Scientist: The target is ribonuclease BN from Clostridia, with this sequence: MAATVEIINLVDNTVTVRGLIAEHGLAFLVRKGGKTFLFDTGAGAAVVQNMLSLGIDPREITGVALSHGHDDHTGGLKKICEITGPLPVYAHPDAFTAKYRLREGEEARYIGIPWSRAELETSGAVFHLSRQPVELAEGIVLTGEIRPRQAFEALSSEFRLLAGGEYLQDNLWDDQSLIISTQEGPLVLLGCAHSGLISTLERVLELTGAGRIFAVIGGTHLKDAGPERLEKTISALPRFGLRYLVACHCTGFRASAALYQALGDKFIYNETGRAFRFAC

The starting minibinder is: MLSREEFEEKLMELIMKHGILFDVQNGEIPESDFKRLKKDPEFRELYREYFGREPDYEGLIRFLR

Predicted starting complex, target first:
């Protein structure tokens, strides 16, 4: 029997499964080949509780990968490490920049990793930082930086980093995705895809040499996309030959409805507690 | 003569063989994937052996749930 991958949405913005907790955040559990990775950690309130409610022992986790350095993806990291003991944590080095959100008429809000690197290391995190692709296990690769980026997927101007006492544009070069090899082509697991959904998929084709992408799972950052960006995204999707788009988190209801209309039952709305199994 | 466990095991093998995303939480697959699976003579024979009738989507989903 071919090996299988299981991907469990541990933490998401919505939930219908009784006994689980939703929060603004994202975390996936990935099981492949006797190894269990956590991709992001949620905001901190839900990930451990949801694992226990699902009958999953957090000590099963053999490594953590971070999609980027925002609080709603990293907030559970400290507690996970306290439970597991020493644990490899894979991230882009810019994940640790002091990240802020600045909206018109509001004071800057810190949205970065809520613990210092030293605090996380004391709790058991063993960081492996890279800007380049990193193989976590056979058939599981972090993309590293997503370059080039499509012009129509320009980042929101609200993201800032604090450097030298100044708020500078944060281009979120730490945004990365997880590639899982399957017999049907690469599966792409997203945090928020701040680099852009289409930009991410183009980079995955380049990195893998594949002619198509089997599936995309995660946050697409389309919640606040205008009609032009959404239309261009939908128009670009057919070239990747997706069998599934399983969207959640920062995708939002309006974009999900448009994606469902365009993709039919290839589109699946993900939420806390959903689990998917694939042959790899 | 198939037991429930034997049928489930063989069914899952066919689902995986066809690269179908199996929704573990809800016990379901997309209807378009069922239509592909239904074209496989091995699946049709397995289904007939266990249920005694031609495959239908609602029947499969009720079983999986």
């Amino acid at each position: 029997m071919a090996a299988t991958v299981e991907i469990i949405n541990l933490v998401d913005n919505t939930v219908t499964v009784r006994g689980l907790i939703a929060e603004h955040g994202l975390a996936f559990l990935v099981r492949k080949g006797g190894k269990t990775f956590l991709f992001d950690t949620g905001a901190g309130a839900a990930v451990v509780q949801n694992m226990l409610s699902l009958g999953i022992d957090p000590r099963e986790i053999t490594g953590v990968a971070l999609s980027h350095g925002h609080d709603d993806h990293t907030g559970g990291l400290k507690k996970i490490c306290e439970i597991t003991g020493p644990l490899p944590v894979y991230a882009h080095p810019d994940a640790f920049t002091a990240k802020y959100r600045l909206r018109e008429g509001e004071e800057a809000r810190y949205i970065g990793i809520p613990w210092s690197r030293a605090e996380l290391e004391t709790s058991g995190a063993v960081f492996h930082l890279s800007r380049q692709p990193v193989e976590l296990a056979e058939g599981i690769v972090l993309t590293g930086e997503i370059r080039p980026r499509q012009a129509f997927e320009a980042l929101s101007s609200e993201f800032r980093l604090l450097a030298g006492g100044e708020y500078l544009q944060d281009n979120l070069w730490d945004d990365q995705s997880l590639i899982i090899s399957t017999q049907e082509g690469p599966l792409v697991l997203l945090g928020c895809a701040h680099s852009g959904l289409i930009s991410t998929l183009e980079r995955v084709l380049e990195l893998t040499g594949a002619g198509r992408i089997f599936a995309v799972i995660g946050g697409t950052h389309l919640k606040d996309a205008g009609p032009e960006r959404l239309e261009k995204t939908i128009s670009a999707l057919p070239r990747f030959g997706l069998r599934y788009l399983v969207a959640c988190h920062c995708t939002g209801f309006r974009a999900s409805a448009a994606l469902y209309q365009a993709l039919g039952d290839k589109f699946i709305y993900n939420e806390t507690g959903r689990a998917f199994r694939f042959a790899c | 003569m198939l037991s429930r466990e034997e049928f489930e095991e063989k069914l899952m093998e066919l689902i995986m063989k066809h690269g179908i995303l199996f929704d573990v939480q809800n016990g379901e697959i997309p209807e378009s994937d069922f239509k592909r699976l239904k074209k496989d003579p091995e699946f049709r024979e397995l289904y007939r052996e266990y249920f005694g009738r031609e495959p239908d989507y609602e029947g499969l989903i009720r079983f999986l749930r």

Every effect on binding here is a prediction from computed structures, and nothing is measured.

The binder's loop residue Ile20 only grazes the target's Tyr244 and Arg277. Is I20L worth pursuing?

Colleague: No, it is predicted to bind worse, so Ile20 stays. The variant has no reliable placement on the target. Leucine branches farther from the backbone than isoleucine, which might disturb the loop's shape, but such faint contacts don't explain the loss.

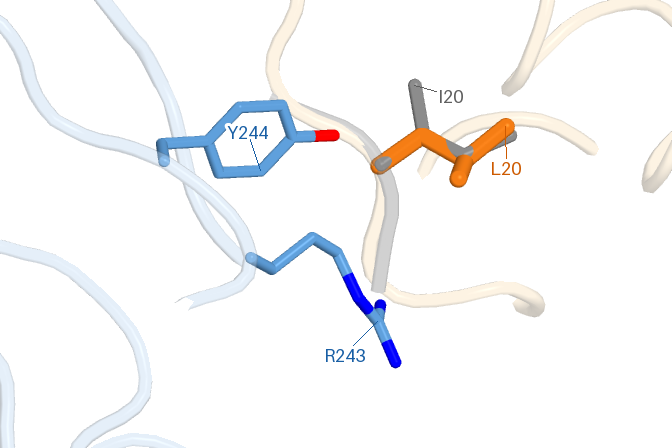
The I20L swap near target Arg243 and Tyr244, with the old side chain gray, the new one orange and target residues blue. The close-ups each come from a single predicted structure, whose polar contacts are dashed; a bond that most other predictions lack is treated as absent in the text.

Scientist: The binder's Asp23 forms a salt bridge with target Arg274 and rests against Phe276. What is the expected effect of D23Y?

Colleague: It is expected to diminish binding, and Asp23 stays. How the variant would sit is uncertain. Tyrosine removes the negative charge facing the arginine and adds a bulky ring, either of which could be responsible.

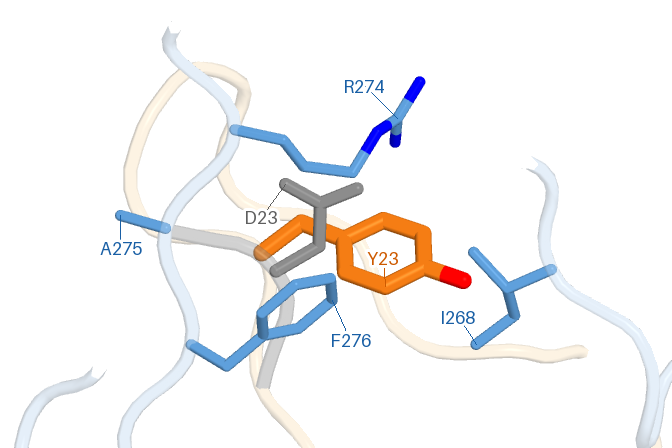
The D23Y swap with target Ile268, Arg274, Ala275 and Phe276.

Scientist: Binder Leu21 lies against the target's Tyr244, Phe276 and Phe278, with a backbone hydrogen bond to Tyr244. How does L21M rank against the best design so far?

Colleague: The variant appears stronger in the predictions and is carried forward. Met21 keeps those contacts and also reaches the target's Val246 and Ile268. Its longer, flexible, unbranched side chain probably fills this hydrophobic patch more completely.

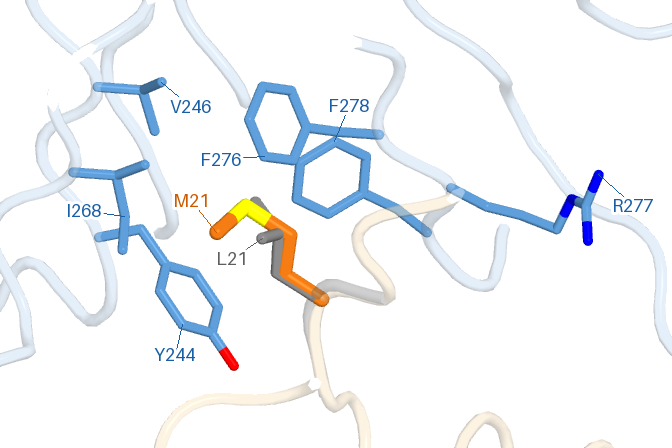
The L21M swap among target Tyr244, Val246, Ile268, Phe276 and Phe278.

Scientist: In the binder's second helix, Asp33 makes a salt bridge with target Arg243, and both hydrogen-bonds to and leans on Tyr244. Does D33E bind more tightly or more loosely?

Colleague: Neither; it is predicted to bind about as well, so Asp33 stays. Glutamate keeps the salt bridge and hydrogen bond, though not the packing. Elsewhere, binder His18 gains a backbone hydrogen bond to Arg243, while binder Met16 loses touch with target Thr4. Keeping the carboxylate seems to matter more than its exact reach.

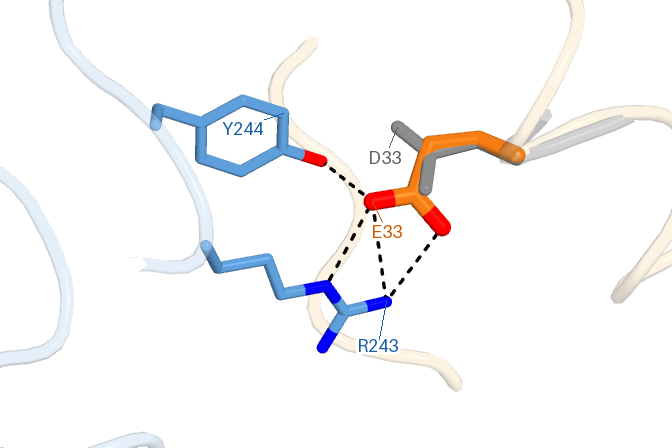
The D33E swap beside target Arg243 and Tyr244.

Scientist: Asn26, in the binder's loop, just brushes target Arg274. Is N26Y worth pursuing?

Colleague: Not for binding, which is predicted to be unchanged, so it isn't adopted. The tyrosine lies against Arg274 and hydrogen-bonds to the target's Thr16. Those additions may merely offset the cost of holding a large polar side chain in place.

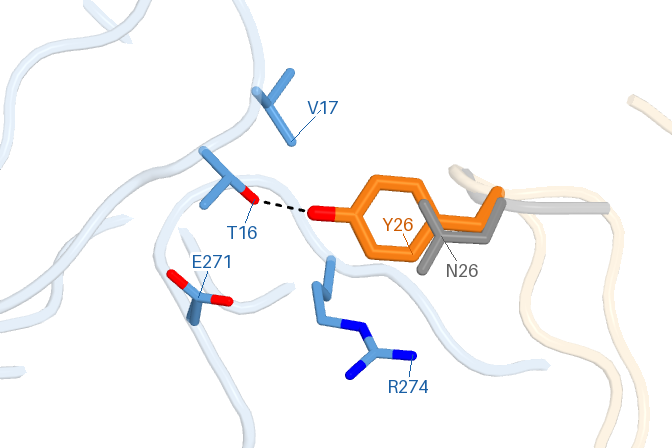
The N26Y swap with target Thr16, Val17, Glu271 and Arg274.

Scientist: Binder Phe22 has a backbone-to-backbone hydrogen bond with target Arg277. What should F22D do to binding?

Colleague: It is expected to have no real effect, and Phe22 remains. Aspartate keeps that bond and adds packing and a salt bridge with Arg277, while binder Gln25 gains a hydrogen bond to the backbone of target Gly273. However, the binder's Met16 loses target Phe278, and its Met21 loses Val246. The gains and losses plausibly cancel.

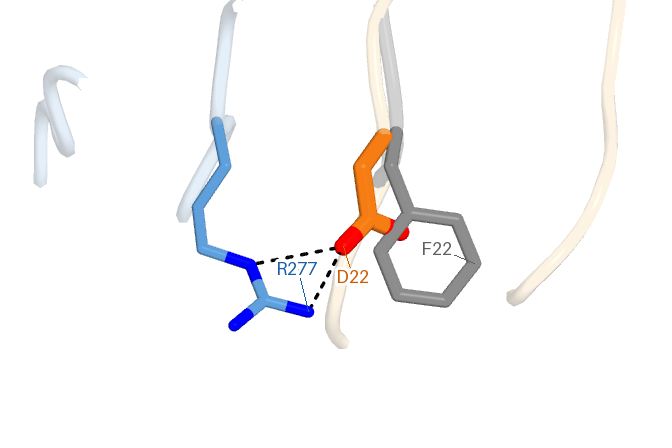
The F22D swap next to target Arg277.

Scientist: Ser32, in the binder's second helix, hydrogen-bonds to target Arg243 and Asp265, and also has a backbone bond to Asp265. Which binds more strongly, S32K or the best design so far?

Colleague: The best design so far, by a wide predicted margin, so Ser32 stays. The variant yields no trustworthy bound arrangement. Lysine might seem a good partner for Asp265, but it also brings a long, positive side chain near Arg243, and repulsion there is one possible cause.

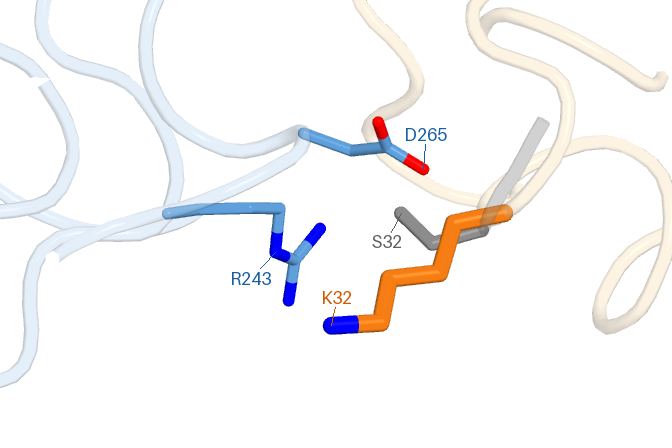
The S32K swap with target Arg243 and Asp265.

Scientist: Binder Met21 touches the target's Tyr244, Val246, Ile268, Phe276 and Phe278. Is M21H tighter or looser?

Colleague: Far looser, according to the prediction, and Met21 is retained. With no dependable bound structure, I can only infer that a rigid, polar ring suits this oily patch much less than leucine or methionine does.

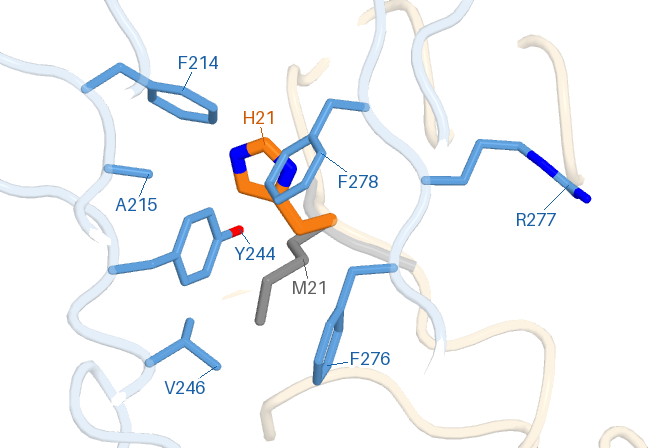
The M21H swap, overlaid on the earlier design's pose, with target Phe214, Tyr244, Val246, Phe276 and Phe278.

Scientist: Back at binder Ile20, with its light touch on target Tyr244 and Arg277, is I20V worth pursuing?

Colleague: No, it is predicted to bind far worse, so isoleucine stays. Valine grazes the same residues, but binder Met21 loses target Val246, and binder Asp33 loses its salt bridge to Arg243. Since valine shares isoleucine's branching near the backbone, that feature alone isn't enough. Isoleucine's exact size and shape may help position its neighbors.

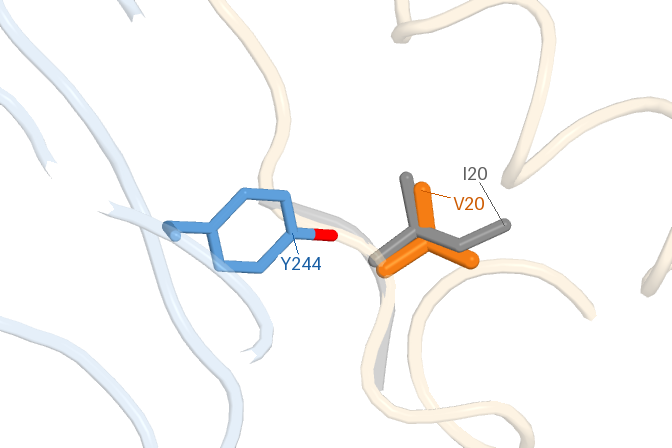
The I20V swap near target Tyr244.

Scientist: The binder's loop residue Gln25 lies along target Arg274. What effect is expected from Q25L?

Colleague: Weaker binding is expected, and Gln25 is kept. Leucine still meets Arg274, but binder Met16 loses contact with target Thr4 and Arg277. A polar side chain may sit better beside the arginine, though the local contacts don't account for the drop.

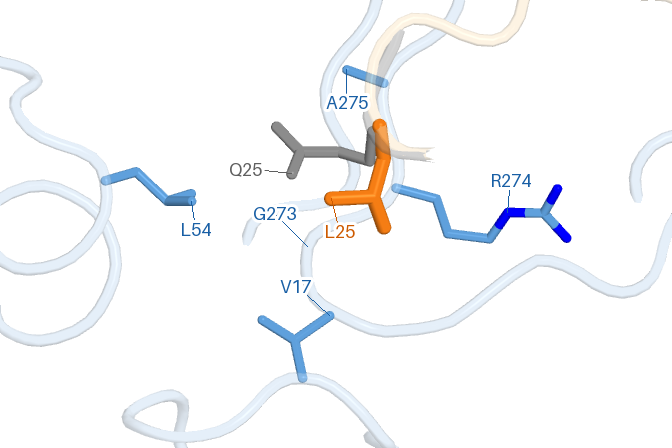
The Q25L swap with target Val17, Gly273, Arg274 and Ala275.

Scientist: Binder Asp33 still has its salt bridge to target Arg243 and its hydrogen bond to Tyr244. Where does D33M rank against the best design so far?

Colleague: Below it in predicted binding, so Asp33 stays. Methionine touches both residues but makes neither polar interaction. Binder His18 gains a backbone bond to Arg243 and binder Pro30 settles against Tyr244, yet the binder's Met21 loses target Val246 and Ile268, and its Met16 loses Thr4. With glutamate tolerated, this suggests the position needs an acid.

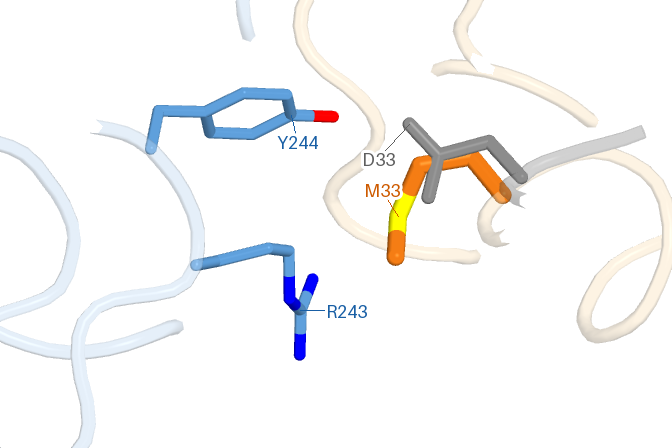
The D33M swap beside target Arg243 and Tyr244.

Scientist: Arg36, in the binder's second helix, sits close to the target's Arg243, which is also positive. Does R36L bind more tightly or more loosely?

Colleague: More tightly, by prediction, and it joins Met21 in the best design so far. Leucine hardly reaches Arg243, so the benefit probably comes from removing repulsion. Binder His18 also gains a backbone hydrogen bond to that arginine.

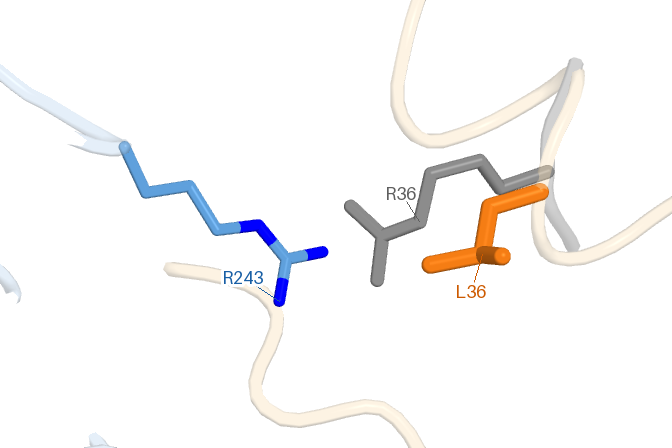
The R36L swap near target Arg243.

Scientist: Binder Ser32 now hydrogen-bonds to target Asp265 through both side chain and backbone. Is S32H worth pursuing?

Colleague: Not for binding; the prediction is about the same, so serine stays. Histidine rests against Asp265 without those bonds, and binder Glu31 loses its backbone bond to Asp265 too. Packing may compensate. A larger, mostly neutral residue is tolerated, which suggests lysine's trouble is its charge or reach.

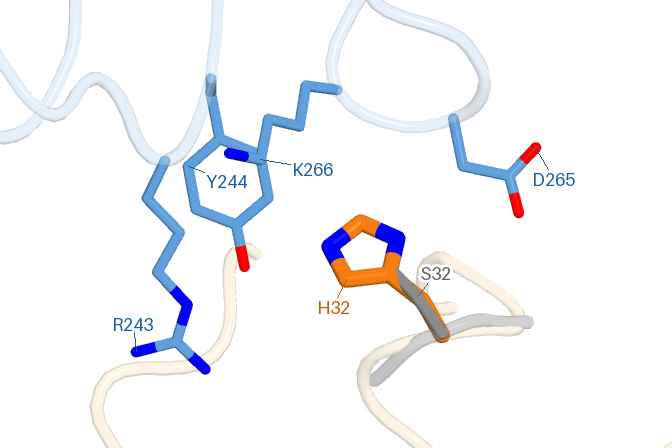
The S32H swap with target Arg243, Tyr244, Asp265 and Lys266.

Scientist: Binder Asn26 still makes only glancing contact with target Arg274. What is the expected effect of N26R?

Colleague: It is expected to enhance binding, and Arg26 is carried forward. It lies along Arg274 and reaches the target's Glu271 to form a salt bridge. That pairing, which tyrosine cannot offer, apparently outweighs both the like charge of Arg274 and the loss of binder Glu31's backbone bond to target Asp265.

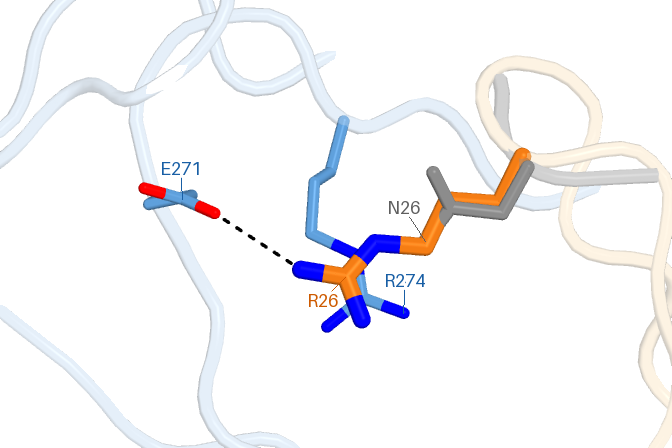
The N26R swap with target Glu271 and Arg274.

Scientist: Pro30, just before the binder's second helix, skims target Tyr244 and Asp265. How does P30I compare with the best design so far?

Colleague: The variant is predicted to be stronger and takes its place. Isoleucine sits firmly against both residues, and binder Glu31 regains its backbone bond to Asp265. The larger hydrophobic side chain likely covers more of the tyrosine ring, and removing proline's constraint may let the backbone adjust.

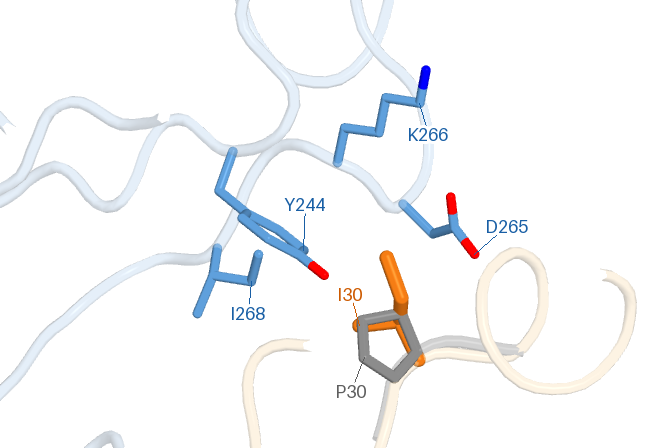
The P30I swap with target Tyr244, Asp265, Lys266 and Ile268.

Scientist: Binder Arg26 pairs with target Glu271 and lies against Arg274. Would R26A bind more tightly or more loosely?

Colleague: More loosely, the prediction says, so Arg26 stays. Alanine makes no lasting contact with the target. Any relief from repulsion with Arg274 seems too small to repay the lost salt bridge and packing.

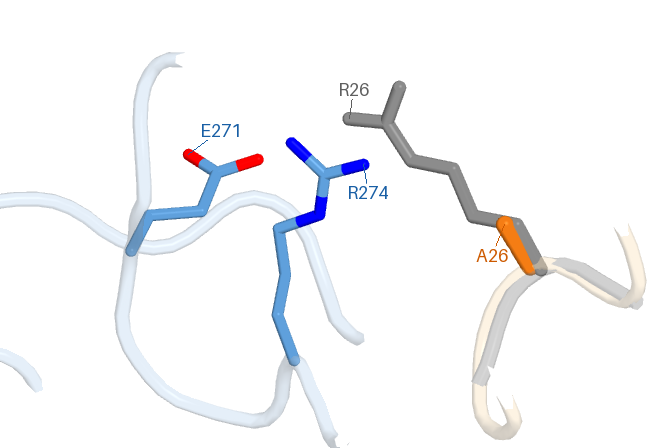
The R26A swap with target Glu271 and Arg274.

Scientist: Met16, in the binder's first helix, touches the target's Thr4, Arg277, Phe278 and Ala279, with a backbone hydrogen bond to Gln183. Is M16L worth pursuing?

Colleague: Not for binding, which is modeled as about equal, so Met16 remains. Leucine keeps Thr4, Ala279 and the backbone bond but loses Arg277 and Phe278. Those lost contacts may add little while a hydrophobic side chain still occupies the site.

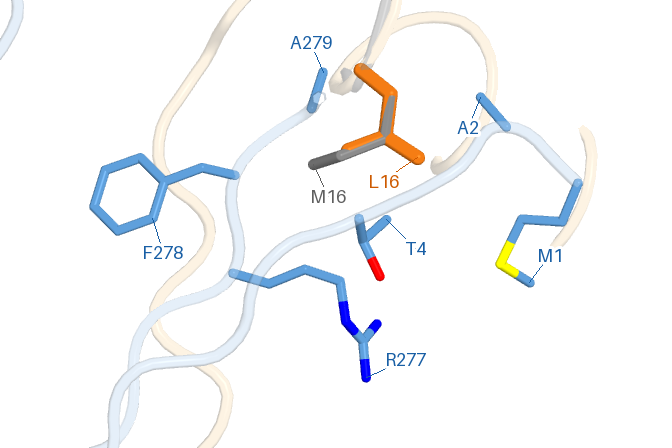
The M16L swap with target Thr4, Arg277, Phe278 and Ala279.

Scientist: Which design is best overall?

Colleague: The one with L21M+N26R+P30I+R36L, which is predicted to bind far better than the start and has a confidently modeled interface. Its sequence is: MLSREEFEEKLMELIMKHGIMFDVQRGEIIESDFKLLKKDPEFRELYREYFGREPDYEGLIRFLR

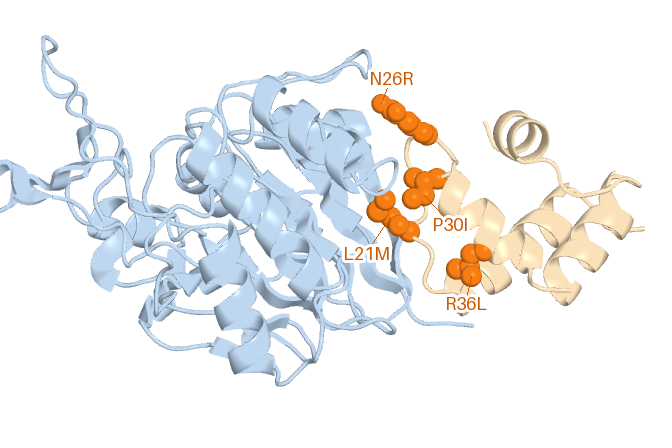
The final complex, with the target pale blue, the binder pale orange and side chains that differ from the start as orange spheres.

Scientist: What does this target want from a binder?

Colleague: The predictions favor a loop that runs along the target's strand, with backbone hydrogen bonds from binder residues 22 and 24 to target Arg277 and Ala275. Binder position 21 needs a flexible hydrophobic side chain, with methionine the best of those tried, to fill the patch formed by target Tyr244, Val246, Ile268, Phe276 and Phe278. Isoleucine at binder position 30 adds packing against Tyr244, and either methionine or leucine serves at 16.

Around that core, the predictions favor matched charges: binder Asp23 facing target Arg274, an acid at binder position 33 facing Arg243, and binder Arg26 reaching Glu271. Near Arg243, they prefer leucine to arginine at binder position 36, and serine or histidine to lysine at 32.

They argue against a polar ring at binder position 21, removing the acids at 23 or 33, trimming Arg26 to alanine, and replacing Gln25 with leucine. They also favor leaving binder Ile20 alone, since even similar side chains weaken predicted binding there, although it scarcely meets the target.